# Mutations in a nanobody designed against a bacterial plasmid stabilization protein

A phenylalanine, set among tyrosine and histidine side chains on the target's strands, marked the site examined on this bacterial plasmid stabilization system protein. Loops bearing valines and charged residues completed the surface. All structures and binding effects described here were predicted by computation; none was measured in a laboratory.

Target sequence: MNLEKNWELKIDPGVYKDLSKIPKNYATKIWDAISYFSNSPYSGDIEKIKGEVNLWRRRVGVYRIFYEIYPKVNFIHILWIERRSSKTY

Starting nanobody (VHH): QVQLQESGGGLVQAGGSLRLSCAASGFTFSIYLMGWYRQAPGKEREFVAAITRRGATVYADSVKGRFTISRDNAKNTVYLQMNSLKPEDTAVYYCAAFLALYGEEYDYWGQGTQVTVSS

This is the structural model for those sequences.
Amino acid sequence: MNLEKNWELKIDPGVYKDLSKIPKNYATKIWDAISYFSNSPYSGDIEKIKGEVNLWRRRVGVYRIFYEIYPKVNFIHILWIERRSSKTY
Amino acid sequence: QVQLQESGGGLVQAGGSLRLSCAASGFTFSIYLMGWYRQAPGKEREFVAAITRRGATVYADSVKGRFTISRDNAKNTVYLQMNSLKPEDTAVYYCAAFLALYGEEYDYWGQGTQVTVSS
């Protein structure tokens, strides 16, 4: 963990659009998680996406935040948010 | 063979402008994080600007508002537009390419181009 550095965080405009479609209580939790990335992008329930150059996913309930981490320049780019589809039997 | 070749450096008066170019070959340019660093005599190399594969930019505080990084993936070239130059911008400017993975395995550096800003 690089807790001694403040990460520069850029939020893709599409993230605001994604958040506008999400119920407010969940959108607040997602936003809190995004805001924490400036302290550390490595905490929480995260996974690097296999087969991608530099794409990561962080789970927040049934939602997933997708982002790229650039350690060489202490930079994080938040890209989009998805809700996982599920089937109930 | 990976190559990064900087150009566009030179002598300029304070308040002037220069545009640096970095031509890249030997790797898949479009997926790399491209950046500019600089080193003044007797100082450590310092970060100036970077541009991601998606076009997002990040700048050192000392150059924000004066420098603009851009890339042209069709020409495998990254640029640094430097405006309102100050004597403290005098340095050798290096182009760098990173795959944005941990470690240094795919880090590439150019040989540098001199920028000298006179008062």
């Amino acid at each position: 963990m690089n807790l001694e550095k403040n990460w520069e965080l850029k939020i893709d405009p599409g993230v605001y659009k994604d958040l506008s479609k999400i119920p407010k209580n969940y959108a607040t939790k997602i936003w809190d998680a995004i805001s924490y990335f400036s302290n550390s992008p490595y905490s929480g329930d995260i996974e690097k996406i296999k087969g991608e150059v530099n794409l990561w996913r962080r789970r927040v309930g049934v939602y997933r935040i997708f982002y790229e981490i650039y350690p060489k320049v202490n930079f994080i780019h938040i890209l989009w948010i998805e809700r996982r589809s599920s089937k109930t039997y | 063979q990976v190559q990064l070749q900087e150009s566009g450096g030179g002598l300029v008066q304070a308040g002037g402008s220069l545009r640096l170019s970095c031509a890249a070959s030997g790797f898949t340019f479009s997926i790399y994080l491209m950046g500019w660093y600089r080193q003044a005599p007797g100082k450590e190399r310092e970060f100036v600007a970077a541009i991601t594969r998606r076009g997002a930019t990040v700048y050192a505080d000392s150059v924000k508002g004066r420098f603009t990084i851009s890339r042209d993936n069709a020409k495998n070239t990254v640029y640094l537009q430097m405006n309102s130059l100050k004597p403290e911008d005098t340095a050798v400017y290096y182009c760098a390419a990173f795959l944005a993975l941990y470690g240094e395995e795919y880090d590439y550096w150019g040989q540098g181009t001199q920028v000298t800003v006179s008062s």

Residues were numbered sequentially along each chain, not by an antibody convention. Initially, CDR2 faced the target's Phe75 and its strand neighbours, CDR1 met Tyr70 and Val73, and CDR3 reached Lys72. Each variant was made from, and compared with, the best design so far, called the baseline.

## V58T, F98T and D107Q

In the starting nanobody, Val58 rested against the target's Glu8, Val73 and Phe75, while Phe98 contacted target Lys72 and Asp107 formed a salt bridge with it. With V58T, F98T and D107Q, the variant ranked far worse and could not be placed reliably on the target. Reduced hydrophobic surface and the missing charge were both plausible causes.

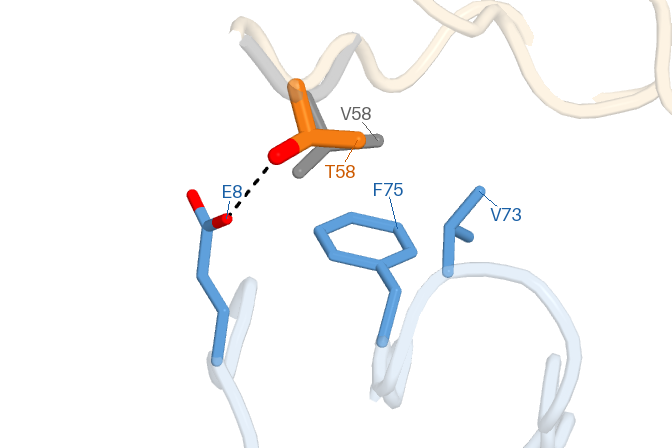
V58T, with the old side chain in gray, the new one in orange, and target Glu8, Val73 and Phe75 in blue. In every panel, a dashed line is a polar contact in that particular model; the text follows the consensus of the predictions, so the two can differ.

## V58N, F98H and L99S

V58N and F98H altered the same two packing residues, and L99S replaced a CDR3 leucine that grazed target Val53. The predicted effect was strongly negative. No dependable binding geometry emerged, perhaps because three hydrophobic side chains had become more polar at once.

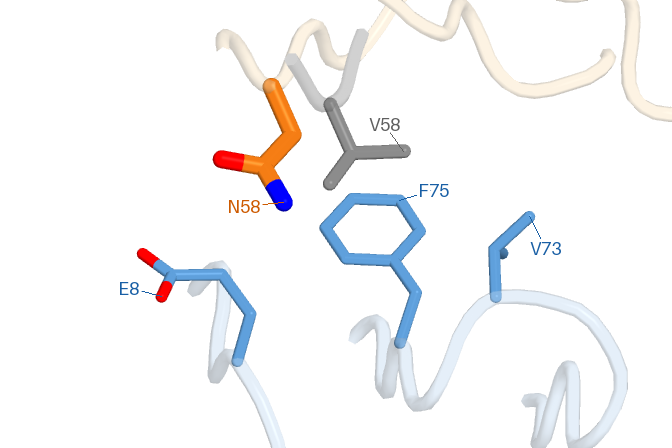
V58N beside target Glu8, Val73 and Phe75.

## V58L and Y102D

V58L enlarged the side chain facing target Glu8, Val73 and Phe75, while Y102D replaced a CDR3 tyrosine hydrogen-bonded to target Tyr42. The modelled interface improved, and this variant became the baseline. Leu58 kept the valine's partners, whereas Asp102 made no persistent contact. Elsewhere, binder Ile31 met target Val53, and the backbone of binder Thr57 hydrogen-bonded to target Lys10. The nanobody may have seated better, although neither mutation could be credited alone.

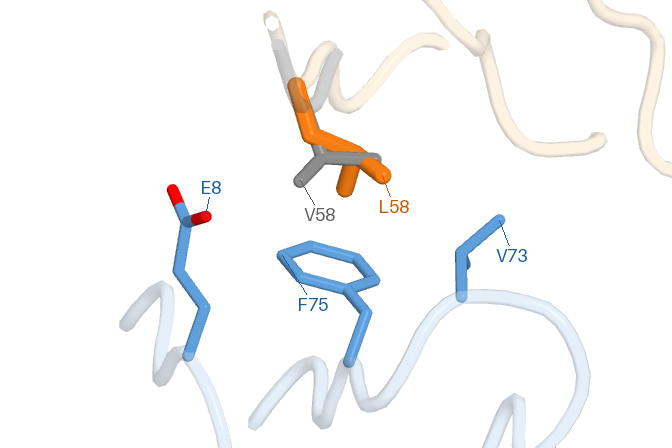
V58L with target Glu8, Val73 and Phe75.

## I31L, R54K and L99H

I31L and L99H changed residues that touched target Val53, the latter only lightly. R54K replaced a CDR2 arginine that lay against target Glu68 and Leu79 and formed a salt bridge with the glutamate. The variant ranked far worse. Lys54 retained the bridge but not the packing, Leu31 only brushed Val53, His99 had no stable partner, and the bond to target Lys10 disappeared. Preserving charge apparently could not offset a looser fit.

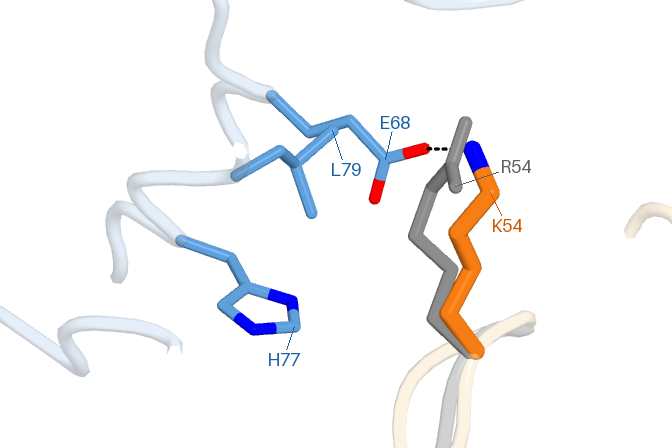
R54K near target Glu68, His77 and Leu79.

## A100E

A100E introduced an acid in CDR3, where alanine had scarcely reached target Val53. By the model, this variant was more likely to bind, and it was carried forward. Glu100 formed a salt bridge with target Lys48, probably anchoring the loop: binder Leu99 now packed against Val53, and binder Asp102 hydrogen-bonded to the backbone of target Gly51. A baseline salt bridge between binder Arg53 and target Glu68 was lost.

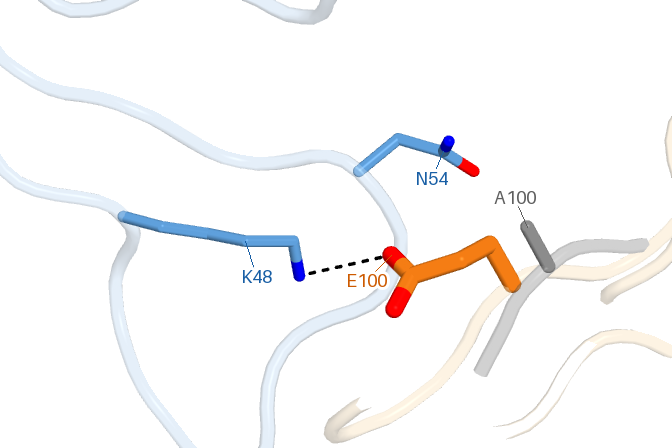
A100E with target Lys48 and Asn54.

## R54H

R54H exchanged the arginine that contacted target Glu68 and Leu79 for a shorter, usually neutral residue. The modelled interface deteriorated. His54 still touched Leu79, but a hydrogen bond replaced the salt bridge to Glu68, which may explain the cost in this background. Binder Arg53 also left target Val53, while binder Leu101 gained contact with target Glu52.

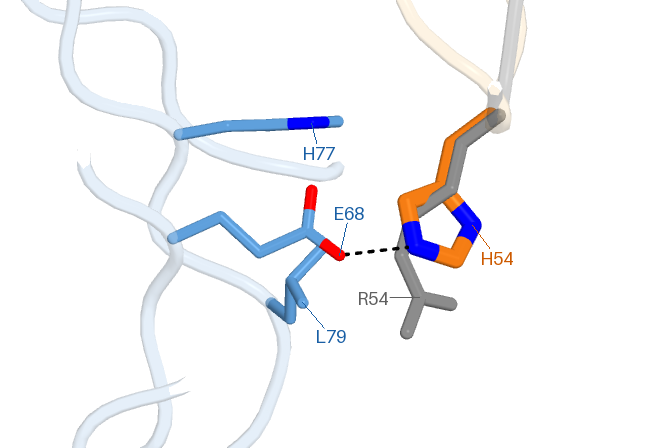
R54H beside target Glu68, His77 and Leu79.

## L58N and D102Y

L58N replaced the leucine covering target Val73 and Phe75, and D102Y removed the aspartate bonded to target Gly51. The predicted effect was large and negative. Asn58 contacted target Glu8 and Phe75 and hydrogen-bonded to the Val73 backbone, while Tyr102 leaned on Gly51. Binder Tyr37 and Ala50 gained contacts, but Ile31 lost target Val53 and Thr57 lost target Lys10. An amide may have suited this hydrophobic patch poorly, though its effect was not isolated.

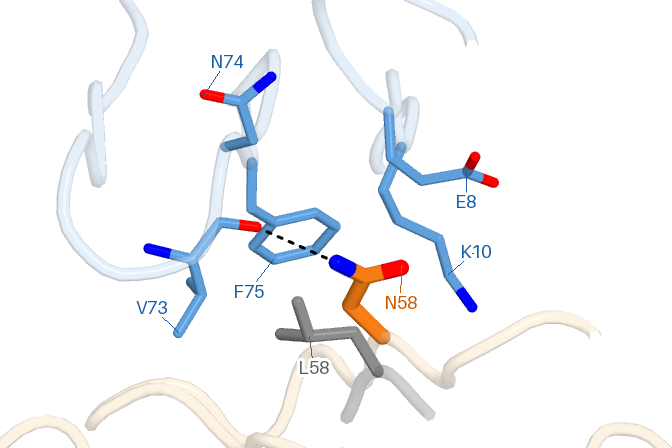
L58N among target Glu8, Lys10, Val73 and Phe75.

## R54K, L99W and E105V

R54K changed the partner of target Glu68 and Leu79, L99W enlarged a residue resting on target Val53, and E105V removed a CDR3 acid at the fringe of target Lys72. The model rated this variant much less likely to bind and gave no trustworthy placement. Tryptophan's bulk, lysine's smaller packing surface or the lost negative charge could each have contributed.

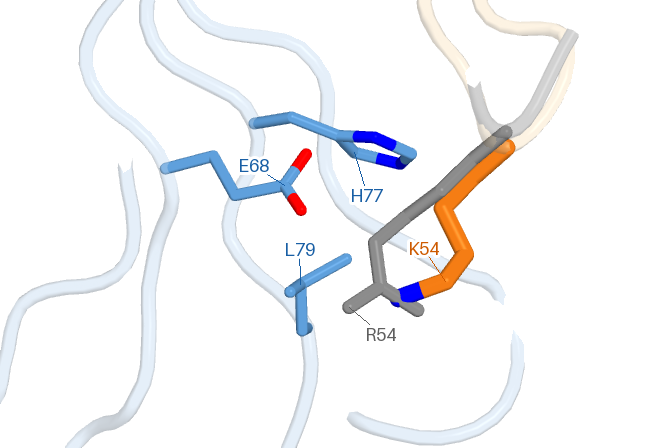
R54K with target Glu68, His77 and Leu79.

## A56I and L99M

Before A56I and L99M, binder Ala56 contacted target Phe75 and binder Leu99 contacted target Val53. The ranking was essentially unchanged, so the baseline stood. Ile56 additionally reached target Lys10 and His77, and Met99 kept Val53. Binder Tyr37 and Glu100 also gained interactions, possibly offset by the loss of those from Arg53 to target Val53 and from Thr57 to target Lys10.

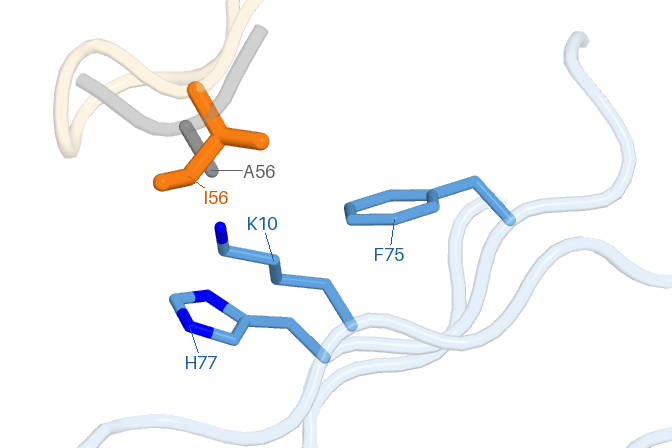
A56I near target Lys10, Phe75 and His77.

## L33F

L33F put an aromatic ring in CDR1, where leucine lay against target Tyr70 and Val73. This variant ranked worse. Phe33 retained both partners, and binder Leu101 gained contact with target Gly51, so the contacts did not explain the decline. The ring may simply have fitted less comfortably.

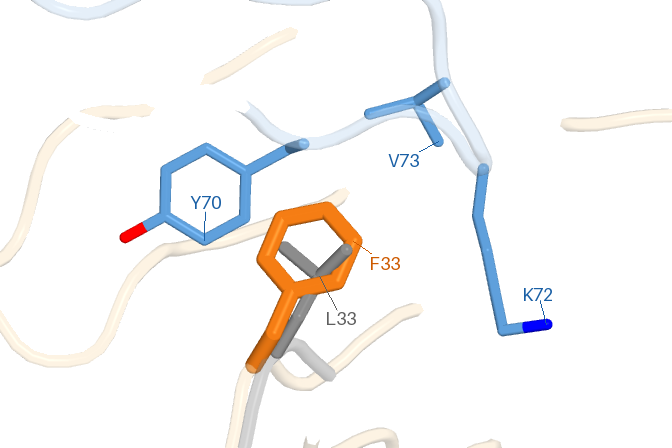
L33F with target Tyr70, Lys72 and Val73.

## L58V and D102G

L58V shortened the side chain on target Val73 and Phe75, and D102G removed the one bonded to target Gly51. The predicted effect was neutral, and neither mutation was retained. Val58 kept only Phe75, Gly102 made no lasting contact, and binder Ile31 lost target Val53. This tolerance suggested that neither Leu58 nor the Asp102 hydrogen bond was essential here.

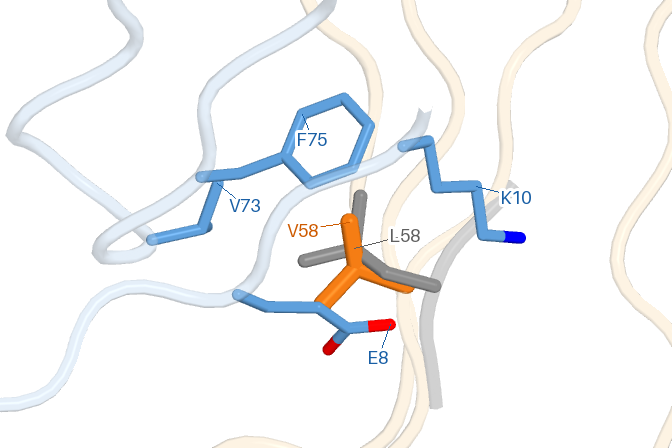
L58V among target Glu8, Lys10, Val73 and Phe75.

## R53M

R53M removed the charge from a CDR2 residue packed against target Val53. The variant ranked about level with the baseline, which was kept. Met53 preserved that contact, although binder Thr57 lost its bond to target Lys10. The arginine's aliphatic portion therefore seemed more relevant than its charge.

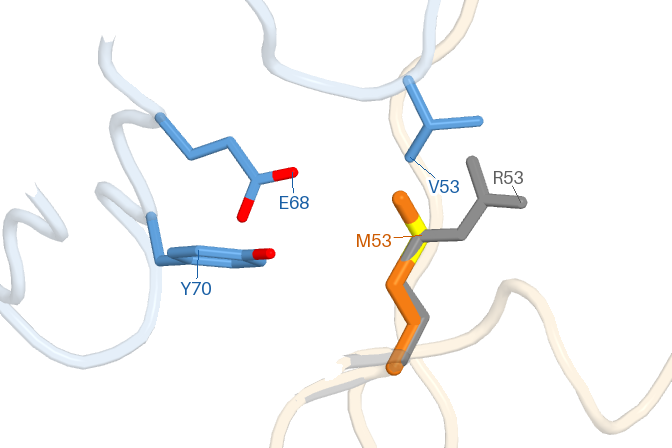
R53M beside target Val53, Glu68 and Tyr70.

## T52N, R54H and L99A

T52N altered a CDR2 residue lying on target Tyr70 and Phe75. It was combined with R54H, facing target Glu68 and Leu79, and L99A, facing target Val53. The modelled interface improved, and all three mutations entered the baseline.

Asn52 kept both aromatic contacts and added a hydrogen bond to target His77. His54 hydrogen-bonded to Glu68 and packed against His77 and Leu79, while Ala99 only skimmed target Val53 and Asn54. Binder Glu100 gained a backbone-to-backbone bond with target Asn54, and binder Leu58 and Leu101 reached target Glu8 and Gly51, respectively; binder Arg53 left Val53. Because R54H alone had been unfavourable, the histidine probably depended on an accompanying mutation.

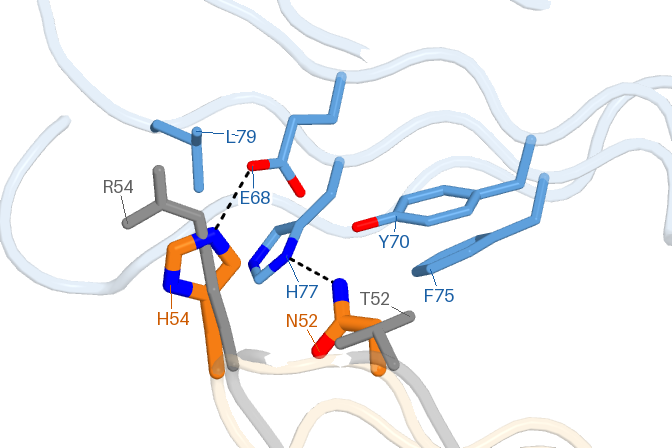
R54H and T52N with target Glu68, Tyr70, Phe75, His77 and Leu79.

## N52T

N52T restored threonine in place of the asparagine that contacted target Tyr70, Phe75 and His77. The modelled interface deteriorated sharply. Thr52 maintained the aromatic packing but lacked the hydrogen bond to His77. This single reversion showed the importance of Asn52 in the design carrying His54 and Ala99, with that bond the likely reason.

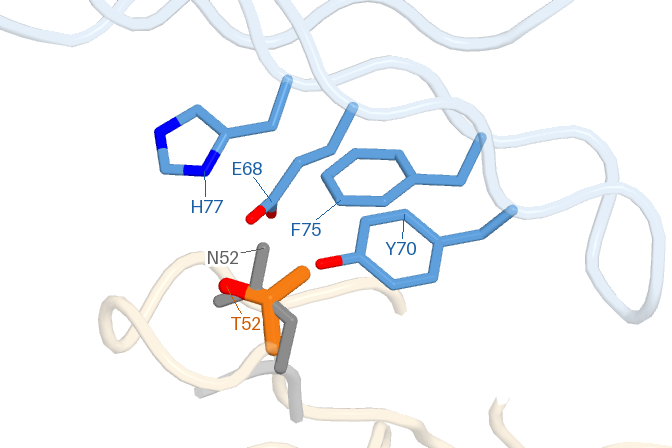
N52T near target Glu68, Tyr70, Phe75 and His77.

## T57D

T57D placed an acid at a CDR2 position whose backbone hydrogen-bonded to target Lys10. By the model, binding was about as likely as before, and the baseline stayed. Asp57 kept the bond and added a salt bridge to Lys10, while binder Leu58 lost target Glu8. The cost of desolvating the charges may have cancelled their attraction.

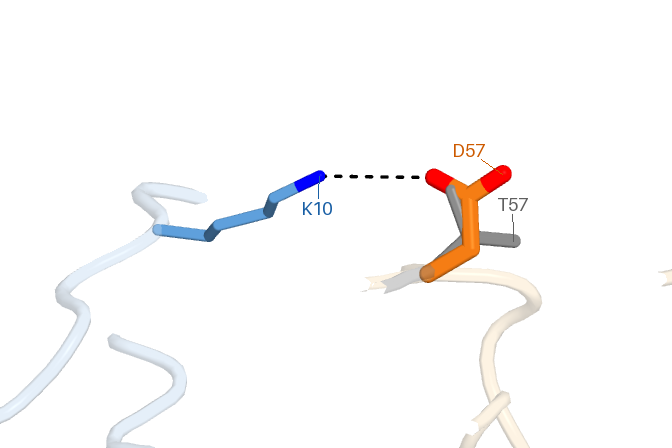
T57D beside target Lys10.

## F98R, E100L and D102T

F98R, E100L and D102T all fell in CDR3. Phe98 had rested on target Lys72, Glu100 had engaged target Lys48 and Asn54, and Asp102 had bonded to target Gly51. The variant ranked far worse. The nanobody shifted, leaving all three new residues with only glancing contacts. Binder Ile31, Leu33 and Leu101 each lost packing, although Arg53 gained a salt bridge to target Glu68. Removing two acids and adding an arginine probably clashed with the positive charge of this lysine-rich region.

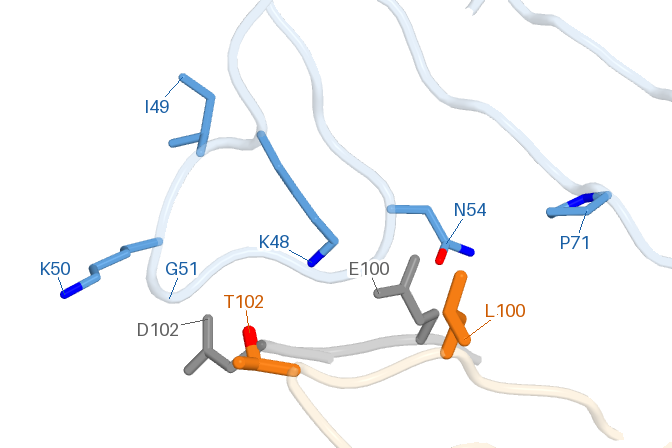
E100L and D102T with target Lys48, Gly51, Asn54 and Pro71.

## H54K

H54K replaced the histidine that hydrogen-bonded to target Glu68 and lay against His77 and Leu79. The predicted effect was negative. Lys54 preserved the packing but, despite its charge, formed no bond with Glu68. Placement of the donor group appeared to matter more than positive charge alone.

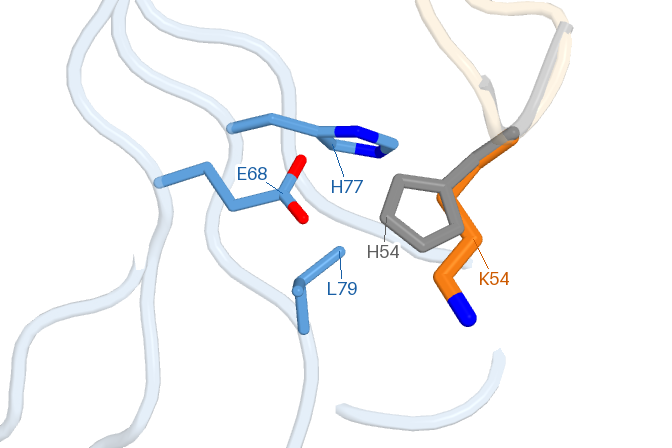
H54K near target Glu68, His77 and Leu79.

## N52T, L58V and L101R

N52T changed the partner of target Tyr70, Phe75 and His77, and L58V that of target Glu8, Val73 and Phe75. L101R replaced a CDR3 leucine lying along target Gly51, Glu52 and Val53. The model found the variant far less likely to bind. All three positions kept their packing partners, but the hydrogen bonds to target His77 and Lys10 were lost. N52T alone had caused a large decline, so the other mutations could not be judged separately.

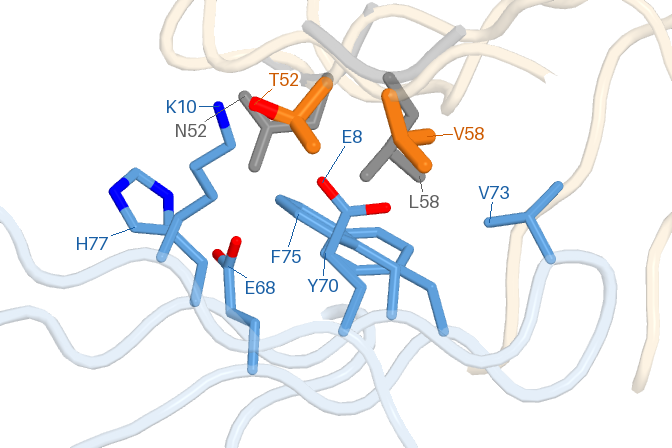
L58V and N52T with target Glu8, Lys10, Tyr70, Val73, Phe75 and His77.

## The final design: T52N, R54H, V58L, L99A, A100E and Y102D

The best design was the baseline established by T52N, R54H and L99A, which already carried V58L, Y102D and A100E. It ranked far better than the starting nanobody, and its interface was predicted with confidence.

Final sequence: QVQLQESGGGLVQAGGSLRLSCAASGFTFSIYLMGWYRQAPGKEREFVAAINRHGATLYADSVKGRFTISRDNAKNTVYLQMNSLKPEDTAVYYCAAFAELDGEEYDYWGQGTQVTVSS

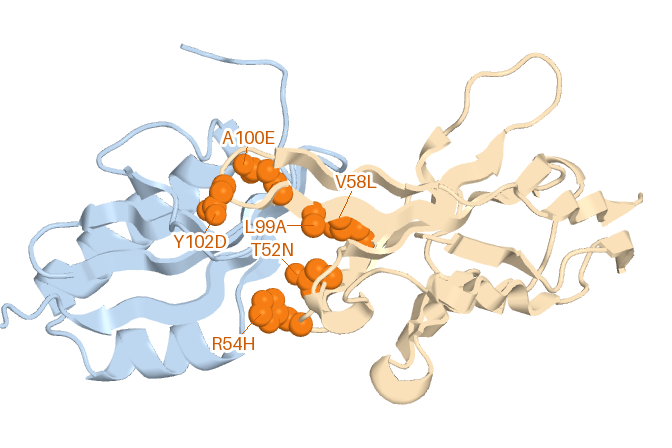
The whole final complex, with the target in pale blue, the binder in pale orange and side chains differing from the start as orange spheres.

## What the predictions favoured

On the target's strands, the predictions favoured precisely placed polar groups within hydrophobic packing. The clearest case was asparagine at binder position 52, bonded to target His77, alongside histidine at 54, bonded to target Glu68. With threonine at 52, arginine served better at 54. Leucine or valine at 58 suited target Phe75, and leucine was preferred to phenylalanine at 33, against target Tyr70 and Val73.

Along the target's loops, the predictions favoured an acidic CDR3, especially Glu100 paired with nearby target Lys48. Binder Phe98, Glu105 and Asp107 surrounded target Lys72, while Ile31 and Leu101 covered target Val53, although none of these five was tested alone. Binder positions 53, 56, 57, 99 and 102 tolerated some substitution.

The model disfavoured every variant with lysine at 54, a polar residue at 58 or a replacement for Phe98, though most of that evidence came from combined mutations. Extra contacts did not by themselves improve predicted binding.